The target is a bacterial VRR-NUC domain-containing protein.

Target sequence: MSEKEWMAQVLQLADLLGWLCYHTHDSRRSREGFPDLVLAKAGRRTIFAELKTETGATTPAQDRWIATLRAAGDRVFVWRPADLLEVAQTLRE

Starting minibinder sequence: MKIYEITVKGKTYILDEDDMEALKKFFRKLGFPAGMSEENYKFLLSLLKELAAEGKNVEIKEQ

The predicted pose of the binder on its target:
Amino acid sequence: MSEKEWMAQVLQLADLLGWLCYHTHDSRRSREGFPDLVLAKAGRRTIFAELKTETGATTPAQDRWIATLRAAGDRVFVWRPADLLEVAQTLRE
Amino acid sequence: MKIYEITVKGKTYILDEDDMEALKKFFRKLGFPAGMSEENYKFLLSLLKELAAEGKNVEIKEQ
């Protein structure tokens, strides 16, 4: 499954589960390594998510964003297609 | 053969859950990508049934 197809699946799942979704259209217009998705829902903590193919690696810039956002108290995930059940569980909480 | 009337985001669909091609078309109409595994389609259907049972965003009527 390509990253684009995985993104589409996650976005549709999040929409079905009532989350407002933002994704970057053009990485050149955003800071290097910022997560692909920001998901928001009333009464729930905001989620940042980096989407990868099953074998894709995070870059050092992505790792820095993830670690920094987590240290600030944010929920940050790296989601791969094999994580679909866990993604759904997270979004249903 | 189980035929469901499923309402999602104000739109109603008719679905035979035993027809995998019908299930694929249904999720494509909801905006899910092509190329998902049959296991993923079955998972998503079970999720819709759970949401409907909880009264969340989905209504299902068995025909």
């Amino acid at each position: 499954m390509s990253e684009k197809e995985w993104m589409a699946q996650v976005l549709q799942l999040a929409d079905l589960l009532g989350w407002l979704c933002y994704h970057t259209h053009d990485s050149r217009r955003s800071r290097e390594g910022f997560p692909d998705l920001v998901l928001a829902k009333a009464g729930r903590r905001t989620i940042f998510a980096e989407l990868k193919t099953e074998t894709g690696a995070t870059t050092p810039a992505q790792d820095r964003w993830i670690a920094t956002l987590r240290a600030a108290g944010d929920r940050v995930f790296v989601w791969r297609p094999a994580d679909l059940l866990e993604v759904a569980q997270t979004l249903r909480e | 053969m189980k035929i469901y009337e499923i309402t999602v985001k104000g739109k109603t669909y008719i679905l035979d859950e035993d027809d995998m091609e019908a299930l694929k078309k249904f999720f494509r109409k909801l905006g899910f990508p092509a190329g998902m595994s049959e296991e993923n389609y079955k998972f998503l259907l079970s999720l819709l049934k759970e949401l409907a049972a909880e009264g969340k965003n989905v209504e299902i009527k068995e025909q």

All structures here are predicted, and every effect on binding is judged from computed interface scores rather than measured.

What does L30R do in the binder's first helix, where Leu30 only grazes the target's Gln12? Predicted affinity falls sharply, and the starting sequence remains the template. The design cannot be placed on the target with confidence. So faint a contact hardly explains the loss, and the leucine may instead support the binder's own fold.

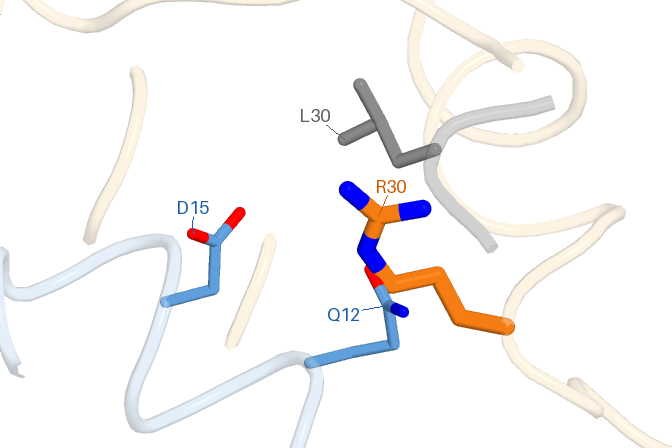
L30R is overlaid on the template's pose near target Gln12 and Asp15, with the old side chain gray, the new one orange and target residues blue. Throughout, dashed lines are the polar contacts of just the one model drawn; the text goes by what most predictions agree on, which may be fewer bonds.

How about L30I/E54A, which keeps position 30 hydrophobic beside the target's Gln12 and removes Glu54, a second-helix residue that forms a salt bridge with the target's Arg92? This design is expected to be a much weaker binder. No reliable pose emerges. Alanine cannot make the bridge, and isoleucine, branched close to the backbone, may fit the helix less well than leucine.

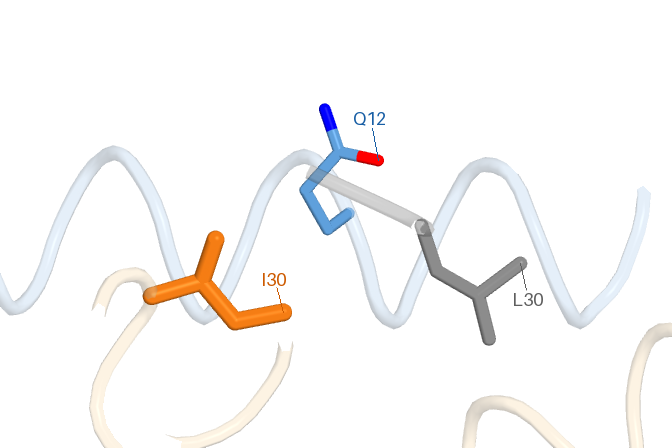
L30I is overlaid on the template's pose beside target Gln12.

Val8, in the binder's first strand, brushes the target's Leu16, so what follows from V8P? Predicted affinity decreases, and the binder's placement becomes uncertain. Proline lacks a backbone amide hydrogen and restricts the chain's shape, so it probably disturbs the strand.

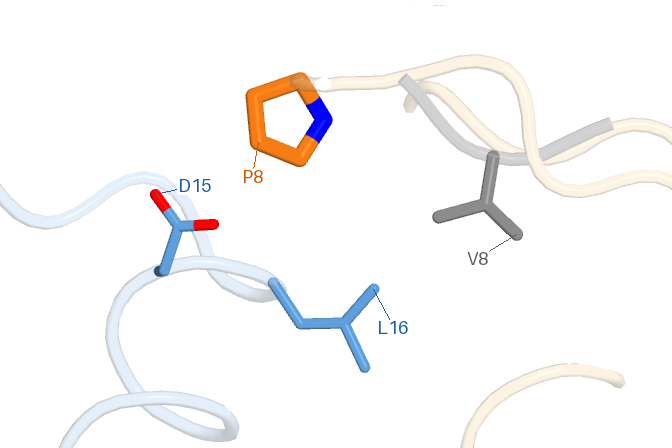
V8P is set on the template's pose near target Asp15 and Leu16.

In the binder's second helix, Phe43 rests on the target's Leu84, Leu85 and Ala88, while Glu50 lies against the target's Arg92 and pairs with its charge. What happens with F43V/E50R? The pair is expected to reduce affinity greatly, and gives no dependable complex. Valine may be too short to cover the hydrophobic patch, and arginine would face another positive charge, but the two effects cannot be separated.

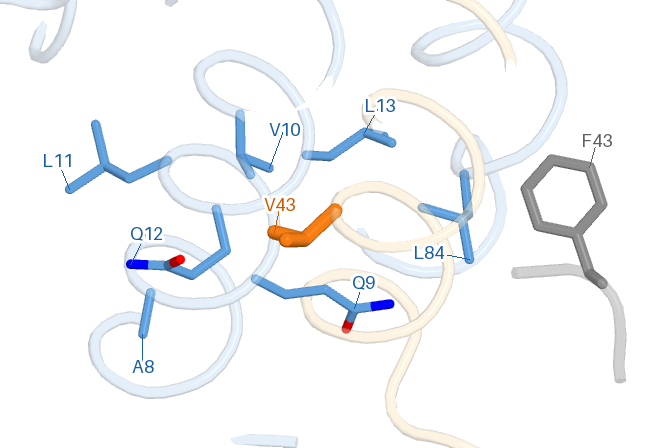
F43V is laid onto the template's pose among target residues including Gln9, Leu13 and Leu84.

What comes of L51F/E59K, given that the binder's Leu51 meets the target's Leu16 and Leu17 from the second helix, and its Glu59, in the third strand, has no lasting target contact? The design is far inferior by the score. Its new contacts cannot be trusted, though one plausible reading is that a rigid ring fits poorly where leucine meets leucine.

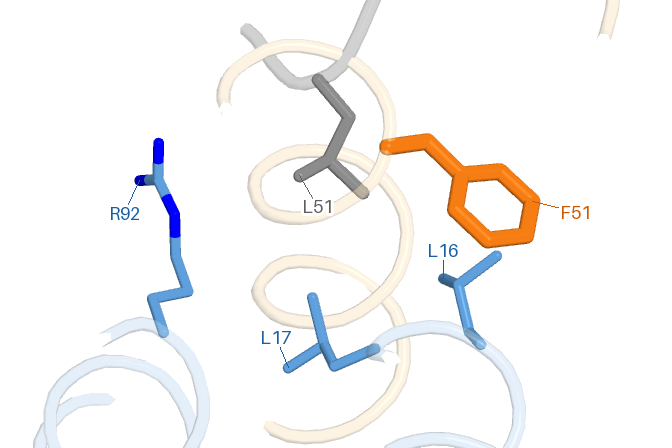
L51F is superimposed on the template's pose with target Leu16, Leu17 and Arg92.

How does P33E fare in the binder loop where Pro33 nestles against the target's Glu5, Ala8 and Gln9? Predicted affinity falls steeply, with no convincing binding arrangement. Proline likely holds the loop in shape and offers a compact surface, whereas glutamate adds flexibility and a negative charge near the target's Glu5.

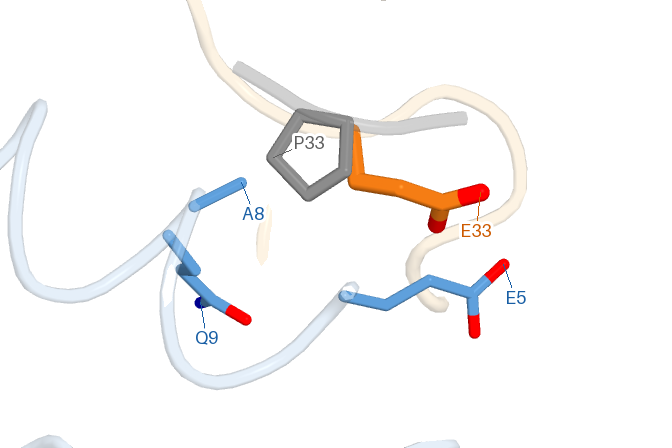
P33E is overlaid on the template's pose beside target Glu5, Ala8 and Gln9.

The binder's Ala34, in the same loop, skims the target's Glu5, and its Leu47, in the second helix, leans on the target's Arg92. What is the effect of A34Y/L47M? A much weaker binder is expected. The pose is too uncertain to give a cause, but tyrosine could crowd the loop, or flexible methionine could pack less firmly than leucine.

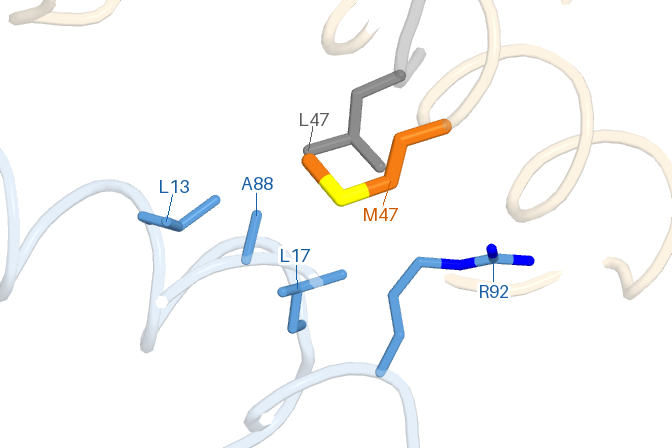
L47M is shown with target Leu13, Leu17, Ala88 and Arg92.

What about N40D/F43Y in the binder's second helix, where Asn40 touches the target's Leu84 and Phe43 covers the target's Leu84, Leu85 and Ala88? Predicted affinity rises, and this design becomes the template. Asp40 still touches target Leu84, while Tyr43 rests on target Leu85 and Ala88. These contacts do not explain the gain. Aspartate often stabilizes the beginning of a helix and may do so here, but neither change is tested alone.

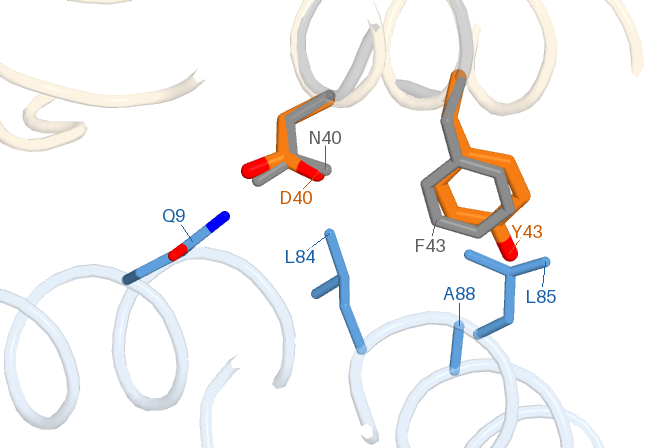
N40D/F43Y is shown with target Gln9, Leu84, Leu85 and Ala88.

How does this template respond to F32N/L47N, when its loop residue Phe32 lies across the target's Gln9, Gln12 and Leu13, and its Leu47 meets the target's Arg92? Predicted affinity decreases greatly, and no credible pose is found. Both changes trade a large hydrophobic side chain for a small polar one, which probably strips away useful packing.

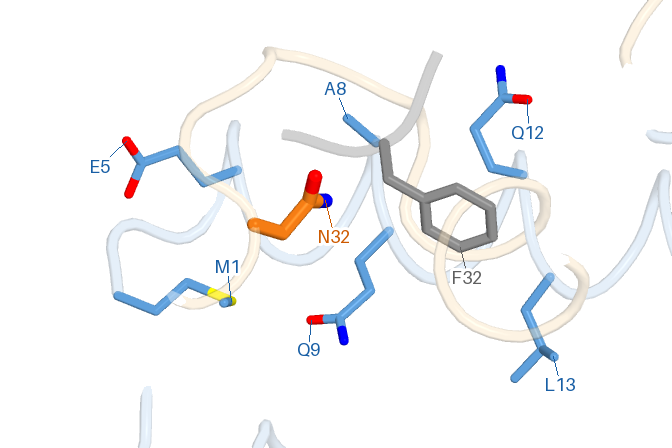
F32N is laid onto the template's pose near target residues including Gln9, Gln12 and Leu13.

Where does A34M/L51G lead, with the binder's Ala34 just reaching the target's Glu5 and its Leu51 seated on the target's Leu16 and Leu17? By the score it is far inferior to the template, and its position on the target is unresolved. Glycine offers no side chain for packing and tends to loosen helices, a likely cost, though the methionine may contribute too.

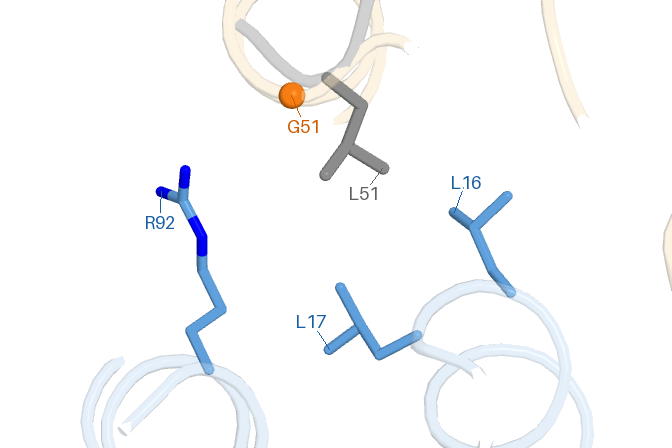
L51G is set on the template's pose with target Leu16, Leu17 and Arg92.

What should we expect of L30E/F32Q, which replaces the binder's Leu30, in light contact with target Gln12, and its Phe32, spread over target Gln9, Gln12 and Leu13? These changes are expected to reduce affinity severely. There is no trustworthy pose to inspect. As with the earlier polar replacements at these positions, lost hydrophobic packing may harm the fold, the interface or both.

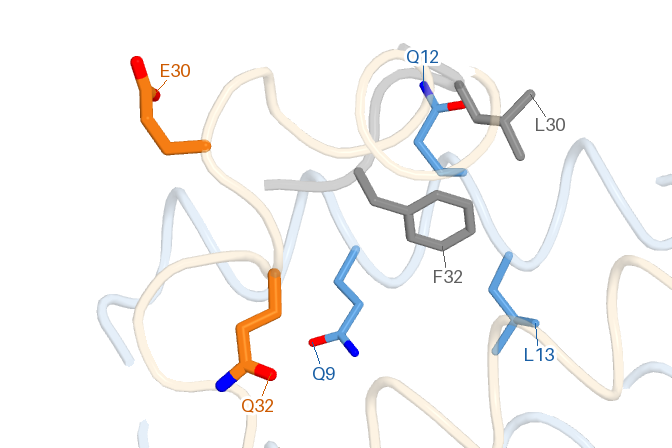
L30E/F32Q is overlaid on the template's pose beside target Gln9, Gln12 and Leu13.

The binder's Leu47 presses against the target's Arg92, and its Glu54 forms a salt bridge with that same residue. What does L47N/E54F bring? Predicted affinity falls a long way, and the binding mode is left in doubt. Arginine has a hydrocarbon stem and a charged tip, and this design plausibly takes away a partner for each.

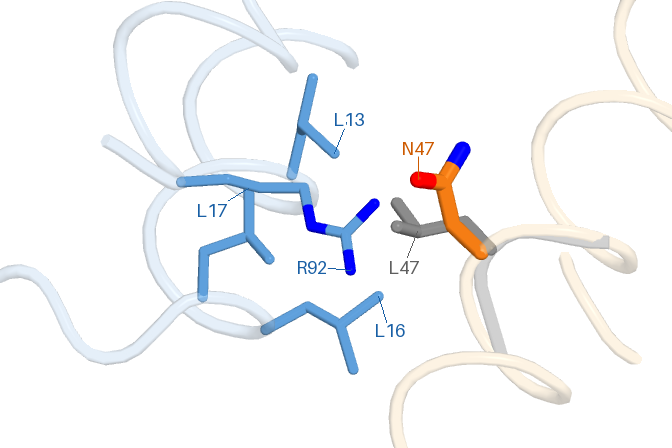
L47N is superimposed on the template's pose with target Leu13, Leu16, Leu17 and Arg92.

And L47Y/L51I, which reshapes the binder's Leu47 next to target Arg92 and its Leu51 next to target Leu16 and Leu17? This is expected to be a far weaker binder than the template. It has no well-defined placement. Both new side chains still offer nonpolar surface, which suggests that size and shape matter at one or both positions.

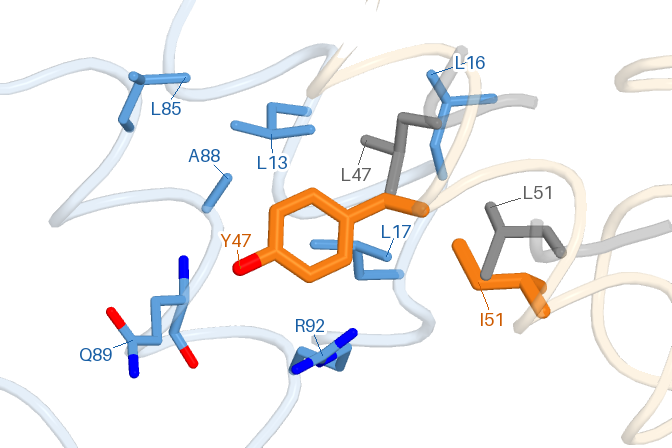
L47Y/L51I is shown among target residues including Leu16, Leu17 and Arg92.

What results from K9R/D19N, two loop changes, given that the binder's Lys9 lies against the target's Asp15 in a salt bridge and its Asp19 makes no consistent target contact? Predicted affinity increases, and both changes join N40D/F43Y in the template. Arg9 keeps the bridge and adds a hydrogen bond to the target's Gln12, while Asn19 still has no regular partner on the target. The binder's Phe32 also gains contact with target Leu16. Arginine's broad guanidinium group can serve neighboring partners at once, a plausible reason for the gain, although D19N may share the credit.

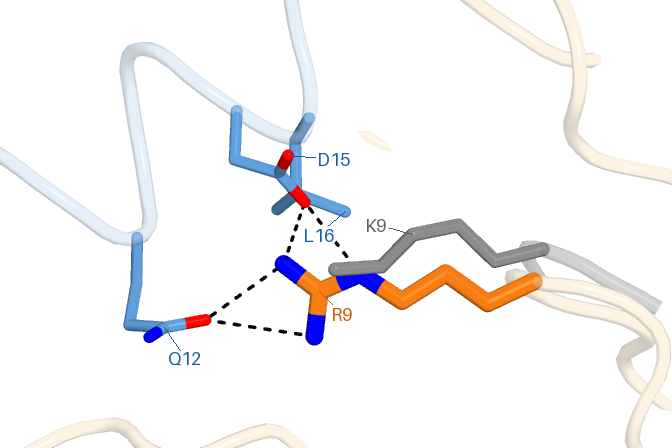
K9R is shown with target Gln12, Asp15 and Leu16.

How does R9K/F27L compare, when the binder's Arg9 engages target Gln12 and Asp15, and its Phe27, in the first helix, has no persistent target contact? It is far inferior by the score and yields no reliable complex. Lysine may give up the hydrogen bond, but earlier templates carry it and still dock, so a loss of internal packing at position 27 may also be involved.

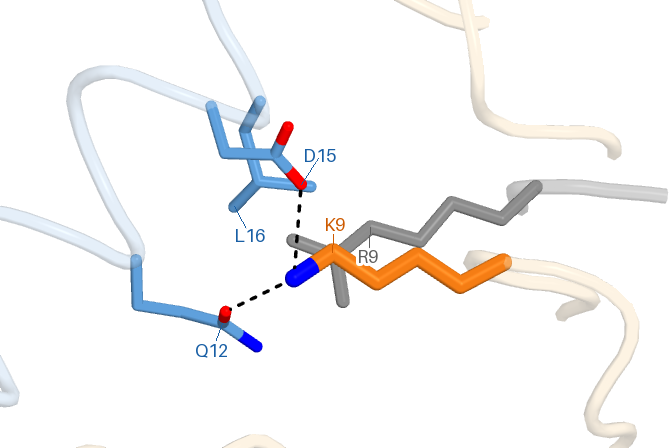
R9K is shown with target Gln12, Asp15 and Leu16.

In the current template, the binder's Leu47 touches both Leu17 and Arg92 of the target. What does L47E do? It is expected to reduce affinity sharply, and the binder finds no settled position. Glutamate could in principle pair with the arginine, but it would also bring charge up against a leucine. Together with the designs containing methionine, asparagine or tyrosine here, this suggests a preference for leucine's nonpolar shape.

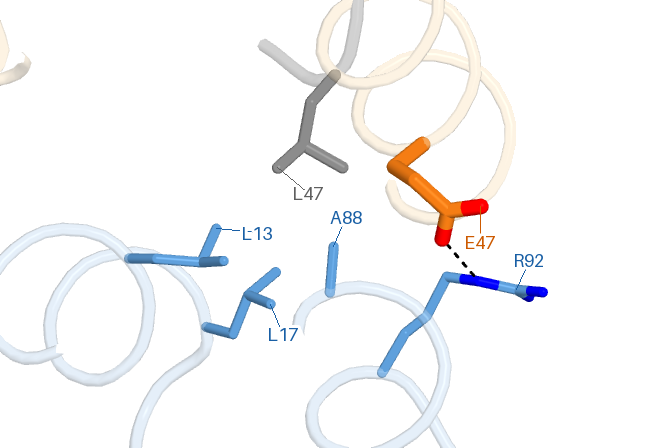
L47E is shown with target Leu13, Leu17, Ala88 and Arg92.

What of Y43F, which removes the hydroxyl from the binder's Tyr43, now lying on the target's Leu84, Leu85 and Ala88? The change is expected to enhance affinity and is kept. Phe43 touches the same residues, so the ring appears to do the work, and a hydroxyl may be a burden on this nonpolar patch. This also hints that N40D drives the earlier gain from N40D/F43Y, although the background has since changed.

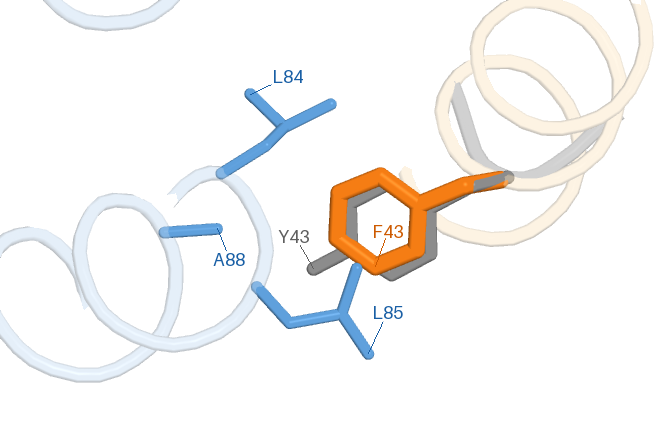
Y43F is shown with target Leu84, Leu85 and Ala88.

This last design is the best overall. It differs from the start by K9R/D19N/N40D, has a confidently predicted interface, and is expected to be a much stronger binder than the starting design.

Final sequence: MKIYEITVRGKTYILDEDNMEALKKFFRKLGFPAGMSEEDYKFLLSLLKELAAEGKNVEIKEQ

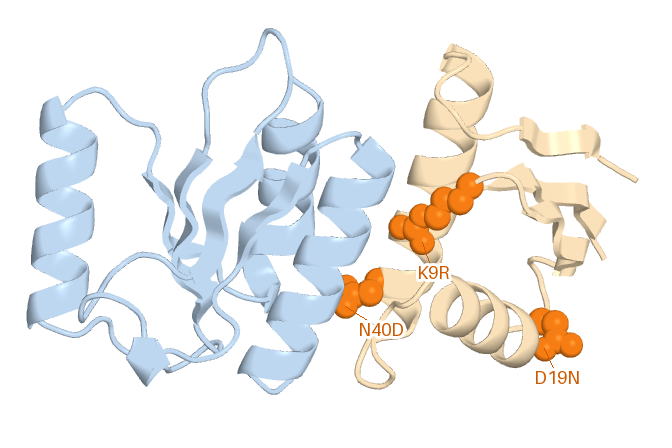
The whole final complex is shown with the target pale blue, the binder pale orange and the side chains changed by K9R/D19N/N40D as orange spheres.

The predictions favor a binder that covers this target's helices with well-fitted hydrophobic side chains. In the binder's loop, Phe32 spans target Gln9, Gln12, Leu13 and Leu16, and Pro33 sits against target Glu5, Ala8 and Gln9. In its second helix, position 43 favors phenylalanine over tyrosine on target Leu84, Leu85 and Ala88, and leucines at 47 and 51 meet target Leu17. The binder's Met36 and Leu48 add packing on target Gln9 and Leu16 respectively, but neither is varied.

Around this core, the favored design has arginine at 9 for target Asp15 and Gln12, glutamates at 50 and 54 for target Arg92, and aspartate at 40 beside target Leu84, although the evidence for each comes from paired changes. The predictions argue against shrinking the hydrophobic contacts, making them polar, reshaping the leucines or removing the salt bridges. They also disfavor proline in the binder's first strand and advise caution at its Phe27 and Leu30, which have little contact with the target but may hold the binder in shape.